# Designing a minibinder for mitochondrial inner membrane protease subunit 2 from Kazachstania

Target sequence: MKRYTKLVLLTISWLPVAMTTAELVNISKINGKSMRPTLNPSDKDTDWVILKLFRPAKNLQRNDIILFKSPFDPKILFCKRVKGLDKDLIRLEHENIRVPRGHIWVEGDNVHSVDSRTFGPISKGLILGKVKCIVWPPRRWGTDLNKWAGRDAMVNEDDKMHFIDSE

Starting binder: SELEEAEEEYKALRKLGEGYPEKFREAHIRTLDKIYKIQKDYIEAKKKGPSKELEEKFYKDMDEVVEDYFEELQEIKKELQ

Modelled complex:
């Protein structure tokens, strides 16, 4: 009881300080199940995360978790993991797809995720920020966001050799 | 007492919020007022008979206040953009 109250008071007291550095941080509620078990692992969980807004597309790395605007409706926000960068060759069941310049390939950690496997690569221009850590609830603090990174989407080195001649 | 401790924490955190930008300060103070009421109601109800149901309500009410605060802060941030 008293420990929980102190965690609440700590959070509400420090967040305005963090938020006044508007160029570098924001917070976001994670909706949906597409990043399970990494985010929202059960129906009881609603994770809130700290977003890094500083240069999210320029320093982007594979396995980063990002928040981005839906390519269909800019009012809708998605949270997915980067599984491919521009020019990467992505393995699909019936074909391989090369990620166009200026685009990325995103997949949810959940096997039921609707992501680039359905809607293709997305423009880096849709990226709002990188997920850094869970800020709420307190029981979720310290979660390793990379523990459950999903499939390896990349075509391996042996398969890559066959594409040099087709350029 | 328990209530006296809660009141002293409220006063200290209210004073801390005086240094926040206006819209964030208003959200902070409004949220502190809700937290203090939740604490006071819990402390007084516990005197009449502690229960697991009372404790679960306290946690639920506190979580809701925090999530409402986050949504308010997010809205304030959007307005500044």
């Amino acid at each position: 009881m008293k420990r929980y109250t102190k965690l609440v008071l700590l959070t509400i007291s420090w967040l305005p300080v963090a938020m006044t550095t508007a160029e570098l941080v924001n917070i976001s509620k994670i909706n949906g199940k597409s990043m399970r078990p990494t985010l929202n692992p059960s129906d009881k969980d609603t994770d809130w995360v700290i977003l890094k807004l500083f240069r999210p597309a320029k320093n982007l790395q594979r396995n980063d978790i990002i928040l981005f605007k839906s390519p269909f409706d800019p009012k809708i926000l998605f949270c997915k993991r980067v599984k491919g960068l521009d020019k990467d060759l992505i393995r699909l069941e019936h074909e391989n797809i090369r990620v166009p310049r200026g685009h990325i390939w995103v997949e949810g950690d959940n096997v039921h995720s609707v992501d680039s496997r359905t809607f293709g690569p997305i423009s880096k221009g849709l990226i709002l920020g990188k997920v850094k850590c869970i800020v709420w609830p307190p029981r979720r603090w310290g979660t390793d966001l990379n523990k459950w990174a999903g499939r390896d989407a990349m075509v391996n080195e042996d398969d890559k050799m066959h594409f040099i001649d087709s350029e | 007492s328990e209530l006296e401790e809660a009141e002293e924490e409220y006063k200290a955190l209210r004073k801390l919020g005086e240094g926040y930008p206006e819209k964030f300060r208003e959200a902070h103070i409004r949220t502190l007022d809700k937290i203090y009421k939740i604490q006071k109601d819990y402390i007084e109800a516990k005197k009449k008979g502690p229960s697991k149901e009372l404790e679960e309500k306290f946690y639920k009410d506190m979580d809701e206040v925090v999530e409402d605060y986050f949504e308010e802060l997010q809205e304030i941030k959007k307005e500044l953009q």

All structures and binding outcomes here were predicted by computer, and none was measured.

## Round 1: glutamate 5 to leucine, glutamate 67 to isoleucine, phenylalanine 70 to leucine, leucine 73 to proline

This variant ranked far worse than the starting binder, and its pose shifted. In binder helix 1, Leu5 lost the salt bridge to target Lys2. In helix 3, Ile67 only grazed the target, Leu70 gave up target Thr11 and Ile27, and Pro73 lost target Leu15 and Met19. Proline may also have distorted the helix.

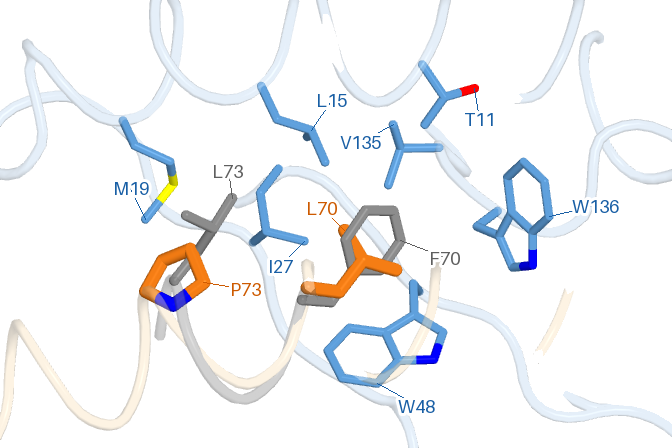
Phenylalanine 70 to leucine and leucine 73 to proline near target Leu15, Met19 and Trp48, with old side chains gray, new ones orange and target residues blue. Throughout, dashed lines are the polar contacts of just the one model drawn; the text counts only contacts that most of the models share.

## Round 2: proline 21 to leucine, aspartate 63 to arginine, tyrosine 69 to aspartate, glutamate 71 to glutamine

The result was far inferior by the score, with no reliable pose. Originally, the binder's loop residue Pro21 touched target Thr20, while helix 3 residues Asp63, Tyr69 and Glu71 met target Tyr4, Ile12 and Trp48, respectively. Replacing Tyr69 with a charged residue beside nonpolar Ile12 was one plausible cost.

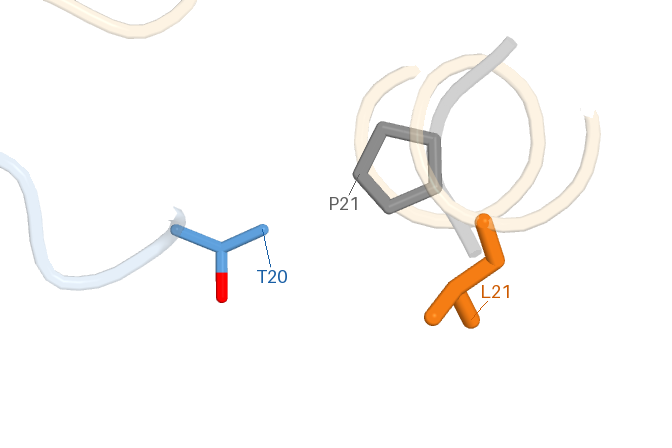
Proline 21 to leucine beside target Thr20, overlaid on the earlier pose.

## Round 3: glutamine 39 to threonine, phenylalanine 70 to threonine

The pair ranked far worse and could not be placed confidently. Binder Gln39, in helix 2, had only brushed target Thr5, whereas Phe70 had spanned target Thr11, Leu15, Ile27, Trp48 and Trp136. Small, polar threonine probably could not cover that largely hydrophobic patch.

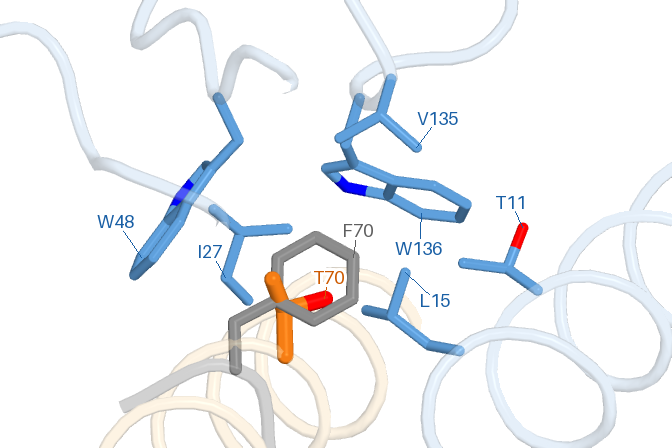
Phenylalanine 70 to threonine near target Leu15, Ile27 and Trp136, superimposed on the earlier pose.

## Round 4: leucine 13 to phenylalanine, leucine 32 to tryptophan, leucine 73 to isoleucine

By the score, this design was far inferior, and its position was uncertain. The original leucines, one per binder helix, had rested against target Leu9, Ile12, and Leu15 with Met19, respectively. The replacements stayed hydrophobic, so bulk or branching may have been the problem.

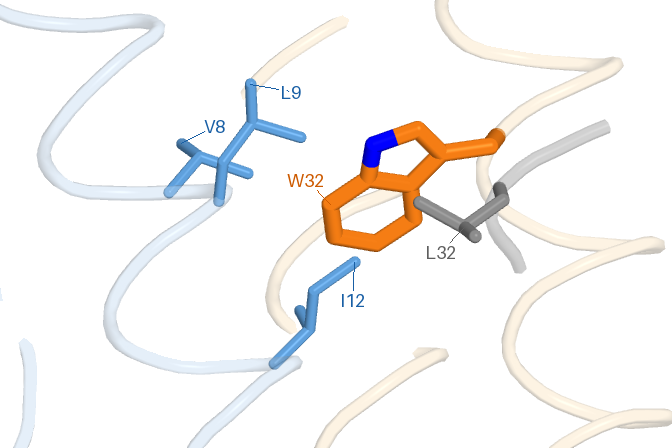
Leucine 32 to tryptophan near target Val8, Leu9 and Ile12, shown in the earlier pose.

## Round 5: leucine 16 to threonine, isoleucine 35 to leucine, phenylalanine 58 to tyrosine, phenylalanine 70 to isoleucine

These substitutions ranked far worse, yielding no dependable complex. Binder Leu16 had been peripheral, Ile35 had contacted target Leu9, and Phe58 had contacted target Met1. Leucine, threonine and isoleucine at position 70 had all accompanied large declines, suggesting that the ring mattered, although none was tested alone.

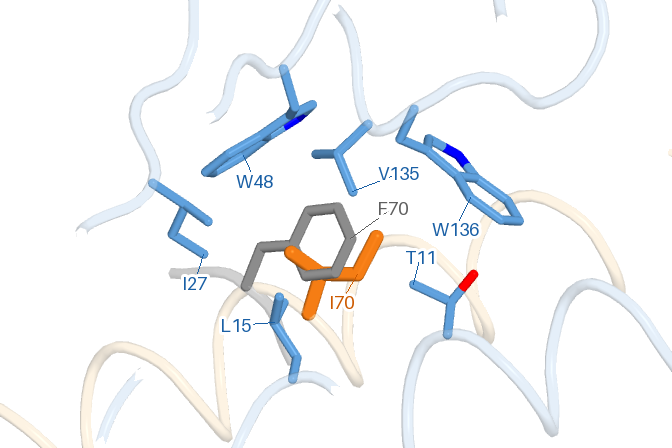
Phenylalanine 70 to isoleucine near target Ile27, Trp48 and Trp136, overlaid on the earlier pose.

## Round 6: glutamate 5 to lysine, leucine 13 to valine, phenylalanine 58 to threonine, glutamate 71 to histidine

The combination was far inferior by the score and lacked a trustworthy pose, so the starting binder remained the working design. Binder Lys5 presumably repelled target Lys2, glutamate's former partner. Val13 and Thr58 offered less surface to target Leu9 and Met1, and His71 replaced a contact residue beside target Trp48.

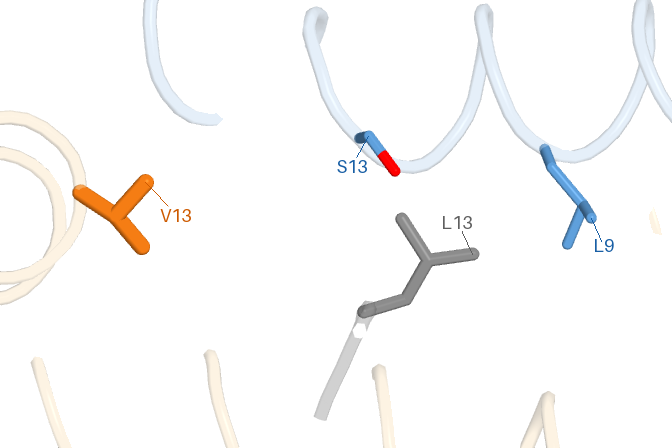
Leucine 13 to valine near target Leu9 and Ser13, placed on the earlier pose.

## Round 7: glutamate 9 to aspartate, phenylalanine 24 to tyrosine, histidine 28 to tryptophan

This variant ranked better and became the working design. In binder helix 1, Asp9 formed a salt bridge with target Lys6, which glutamate had scarcely reached. In helix 2, Trp28 lay against target Leu9, Ile12 and Ser13, where histidine had made little contact. Tyr24 kept target Pro16 but lost Met19 and Thr20. The new charge pairing and broader ring probably outweighed the losses.

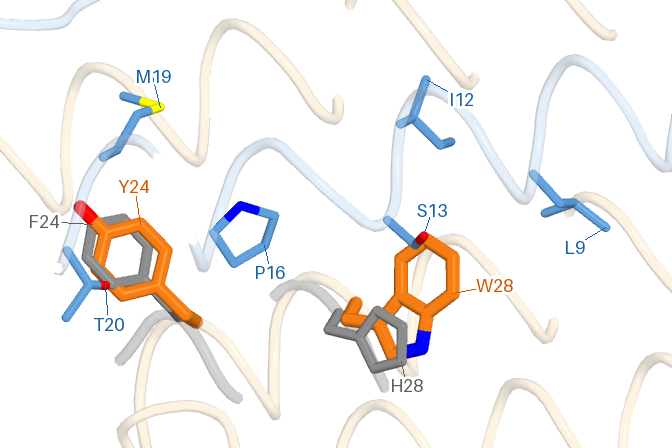
Phenylalanine 24 to tyrosine and histidine 28 to tryptophan along target Leu9, Ile12, Ser13 and Pro16.

## Round 8: glutamate 2 to glycine, glutamine 74 to tyrosine, lysine 77 to asparagine, glutamine 81 to tyrosine

The design ranked worse and was dropped. Binder Lys77, late in helix 3, had hydrogen-bonded to the backbone of target Met19 and Val25; asparagine, perhaps too short, lost both bonds. Tyr74 lost a backbone bond to target Ile27 and packing against Trp48. At the binder's ends, Gly2 gave up a marginal contact, while Tyr81 gained target Asn26 and Leu53, evidently without compensating.

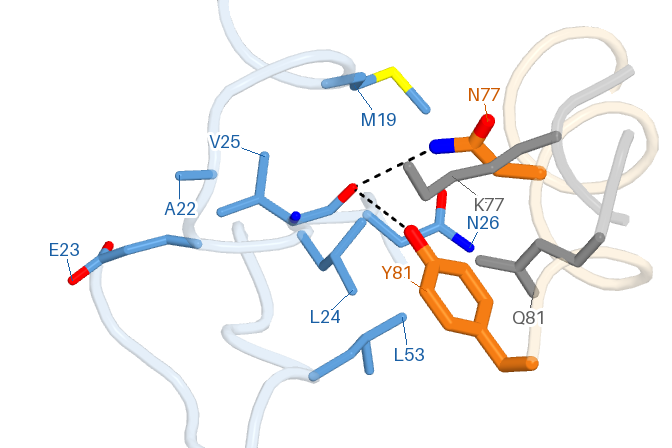
Lysine 77 to asparagine and glutamine 81 to tyrosine near target Met19, Val25, Asn26 and Leu53.

## Round 9: glutamate 5 to proline, phenylalanine 58 to proline, lysine 77 to glutamate

No convincing pose emerged, and the variant ranked far worse. The prolines replaced binder residues that engaged target Lys2, Met1 and Tyr4, and may have disrupted helices 1 and 3. Binder Glu77 could not donate lysine's hydrogen bonds to the target backbone.

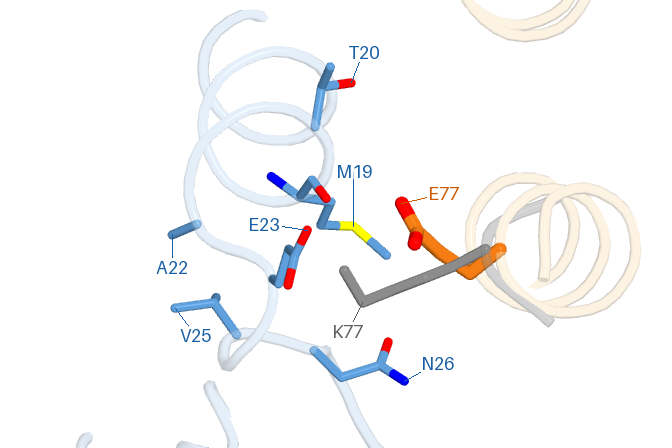
Lysine 77 to glutamate near target Met19 and Val25, superimposed on the earlier pose.

## Round 10: alanine 12 to glutamate, glutamate 55 to aspartate

The pair was superior by the score and was carried forward. Its own contacts did not explain why: binder position 12, in helix 1, still had no steady partner, and position 55, in helix 3, still touched target Met1. Binder Leu13, Met62 and Leu73 gained target Leu10, Thr5 and Pro16, respectively, perhaps reflecting a closer fit.

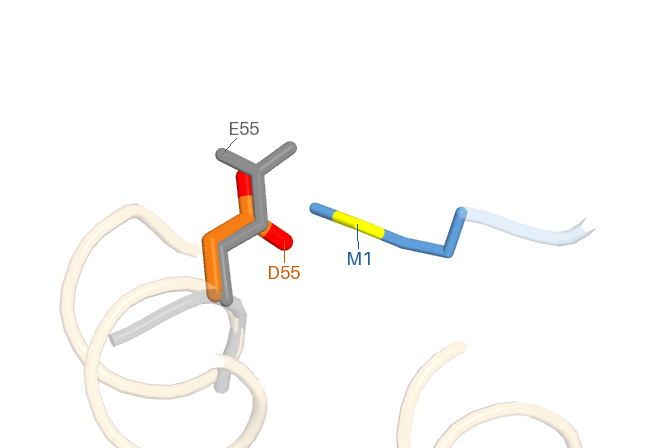
Glutamate 55 to aspartate beside target Met1.

## Round 11: aspartate 63 to leucine, valine 66 to leucine

These helix 3 substitutions ranked far worse, with a displaced pose. Binder Leu63 lost aspartate's light contacts with target Tyr4 and Trp136. Leu66 kept target Ile12 but exchanged Trp136 for Leu15 and Pro16, and helix 2 lost packing. The larger residue at 66 may have forced the shift.

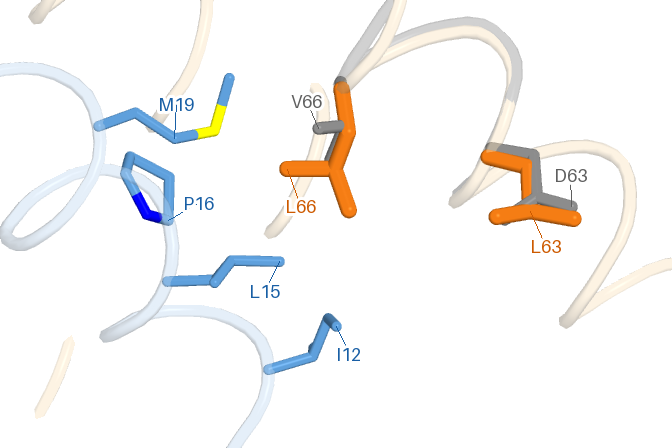
Valine 66 to leucine and aspartate 63 to leucine with target Ile12, Leu15 and Pro16, the old binder overlaid on the new pose.

## Round 12: glycine 17 to alanine, glutamate 67 to glutamine

This variant was inferior by the score and was set aside. Binder position 17, in helix 1, had no steady target contact before or after. Gln67 only skimmed target Trp48, against which glutamate had packed, and binder Asp9, Leu13 and Leu73 each lost some packing.

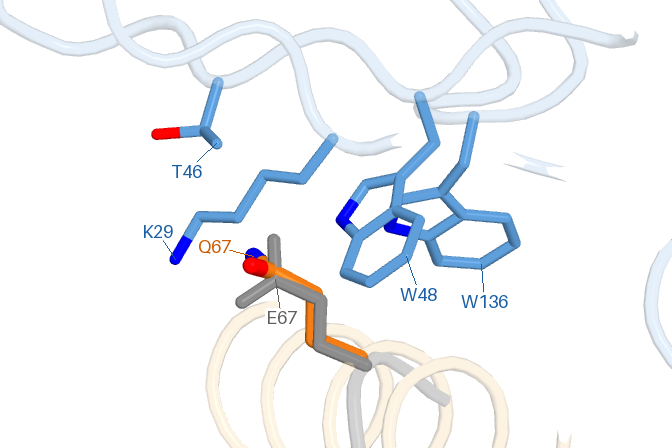
Glutamate 67 to glutamine near target Thr46, Trp48 and Trp136.

## Round 13: alanine 6 to valine, glutamate 67 to glutamine, aspartate 68 to glutamate, glutamine 74 to lysine

This set ranked better and became the working design. Binder Val6, in helix 1, added packing against target Lys2, a possible source of the gain. In helix 3, Lys74 retained target Ile27 and Trp48 despite losing glutamine's backbone bond, and position 68 remained without a steady partner. Gln67 again made only glancing contacts; its presence in both a decline and a gain suggested it was not decisive.

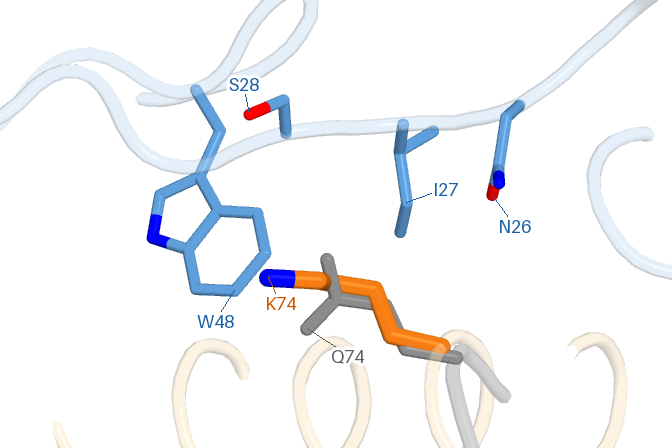
Glutamine 74 to lysine beside target Ile27 and Trp48.

## Round 14: leucine 13 to histidine, leucine 16 to tryptophan, glutamine 39 to isoleucine

The variant ranked worse than the working design. Binder Trp16 gained packing against target Leu9, Leu10 and Ser13, but His13 lost Leu10, and Ile39 loosened from target Thr5. Binder Val6 also lost target Lys2, and the Asp9 salt bridge disappeared. The added bulk may have unsettled helix 1.

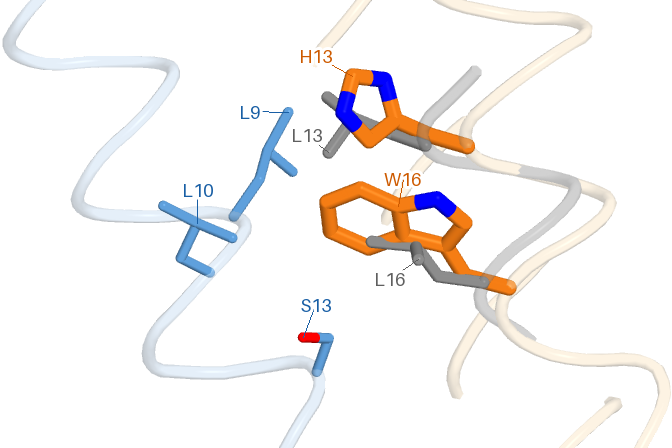
Leucine 16 to tryptophan and leucine 13 to histidine near target Leu9, Leu10 and Ser13.

## Round 15: tyrosine 24 to glutamate, glutamine 67 to threonine, lysine 77 to glutamine

By the score, this design was inferior. Binder Glu24 still touched target Pro16, and Thr67 remained peripheral. Gln77 kept packing against target Met19 but lost lysine's backbone bonds to Met19, Ala22, Glu23 and Val25. Like asparagine and glutamate, it lacked the long, positively charged arm that seemed to suit this site.

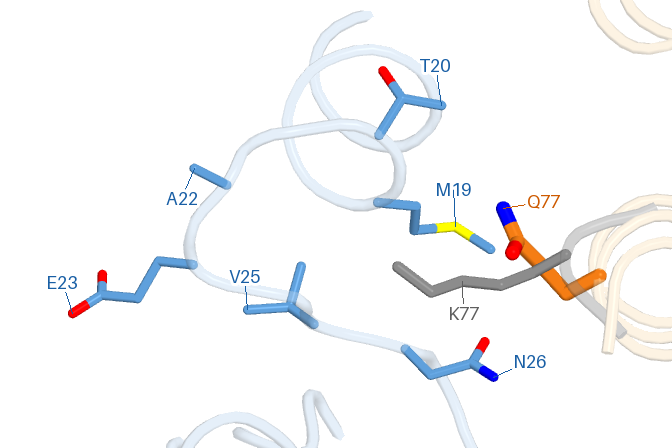
Lysine 77 to glutamine near target Met19, Ala22, Glu23 and Val25.

## The resulting design

The best design came from round 13 and included the substitutions from rounds 7 and 10. It ranked far better than the start, with a confidently predicted interface in which binder Glu12 also formed a salt bridge with target Lys6.

Final binder: SELEEVEEDYKELRKLGEGYPEKYREAWIRTLDKIYKIQKDYIEAKKKGPSKELDEKFYKDMDEVVQEYFEELKEIKKELQ

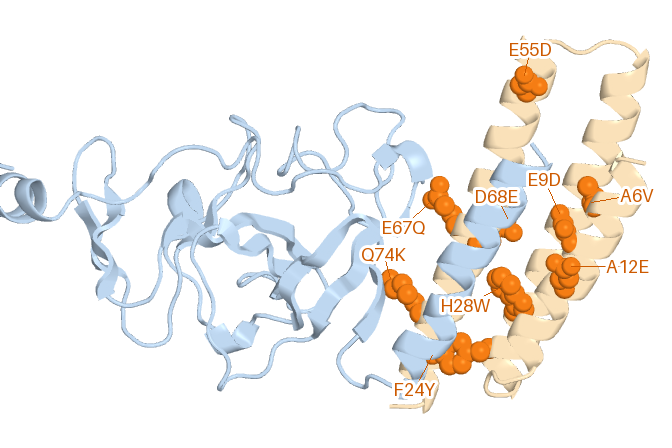
The final complex, with the target pale blue, the binder pale orange and substituted side chains as orange spheres.

## What this target wants

The predictions favored acidic binder residues at 5, 9 and 12, facing target Lys2 and Lys6. Along the target's hydrophobic helical surface, they favored Leu13, Trp28, Leu32, Tyr69 and Leu73, with compact Val66 and aromatic Phe58 near target Met1. Binder Phe70 bridged that surface and target Ile27, Trp48 and Trp136, while Lys77 anchored the target backbone between Met19 and Val25.

The predictions disfavored prolines within helices, smaller side chains at 70, loss of the acid at 5 or the lysine at 77, and added bulk at 66. Because substitutions always came in groups, each preference remains an inference.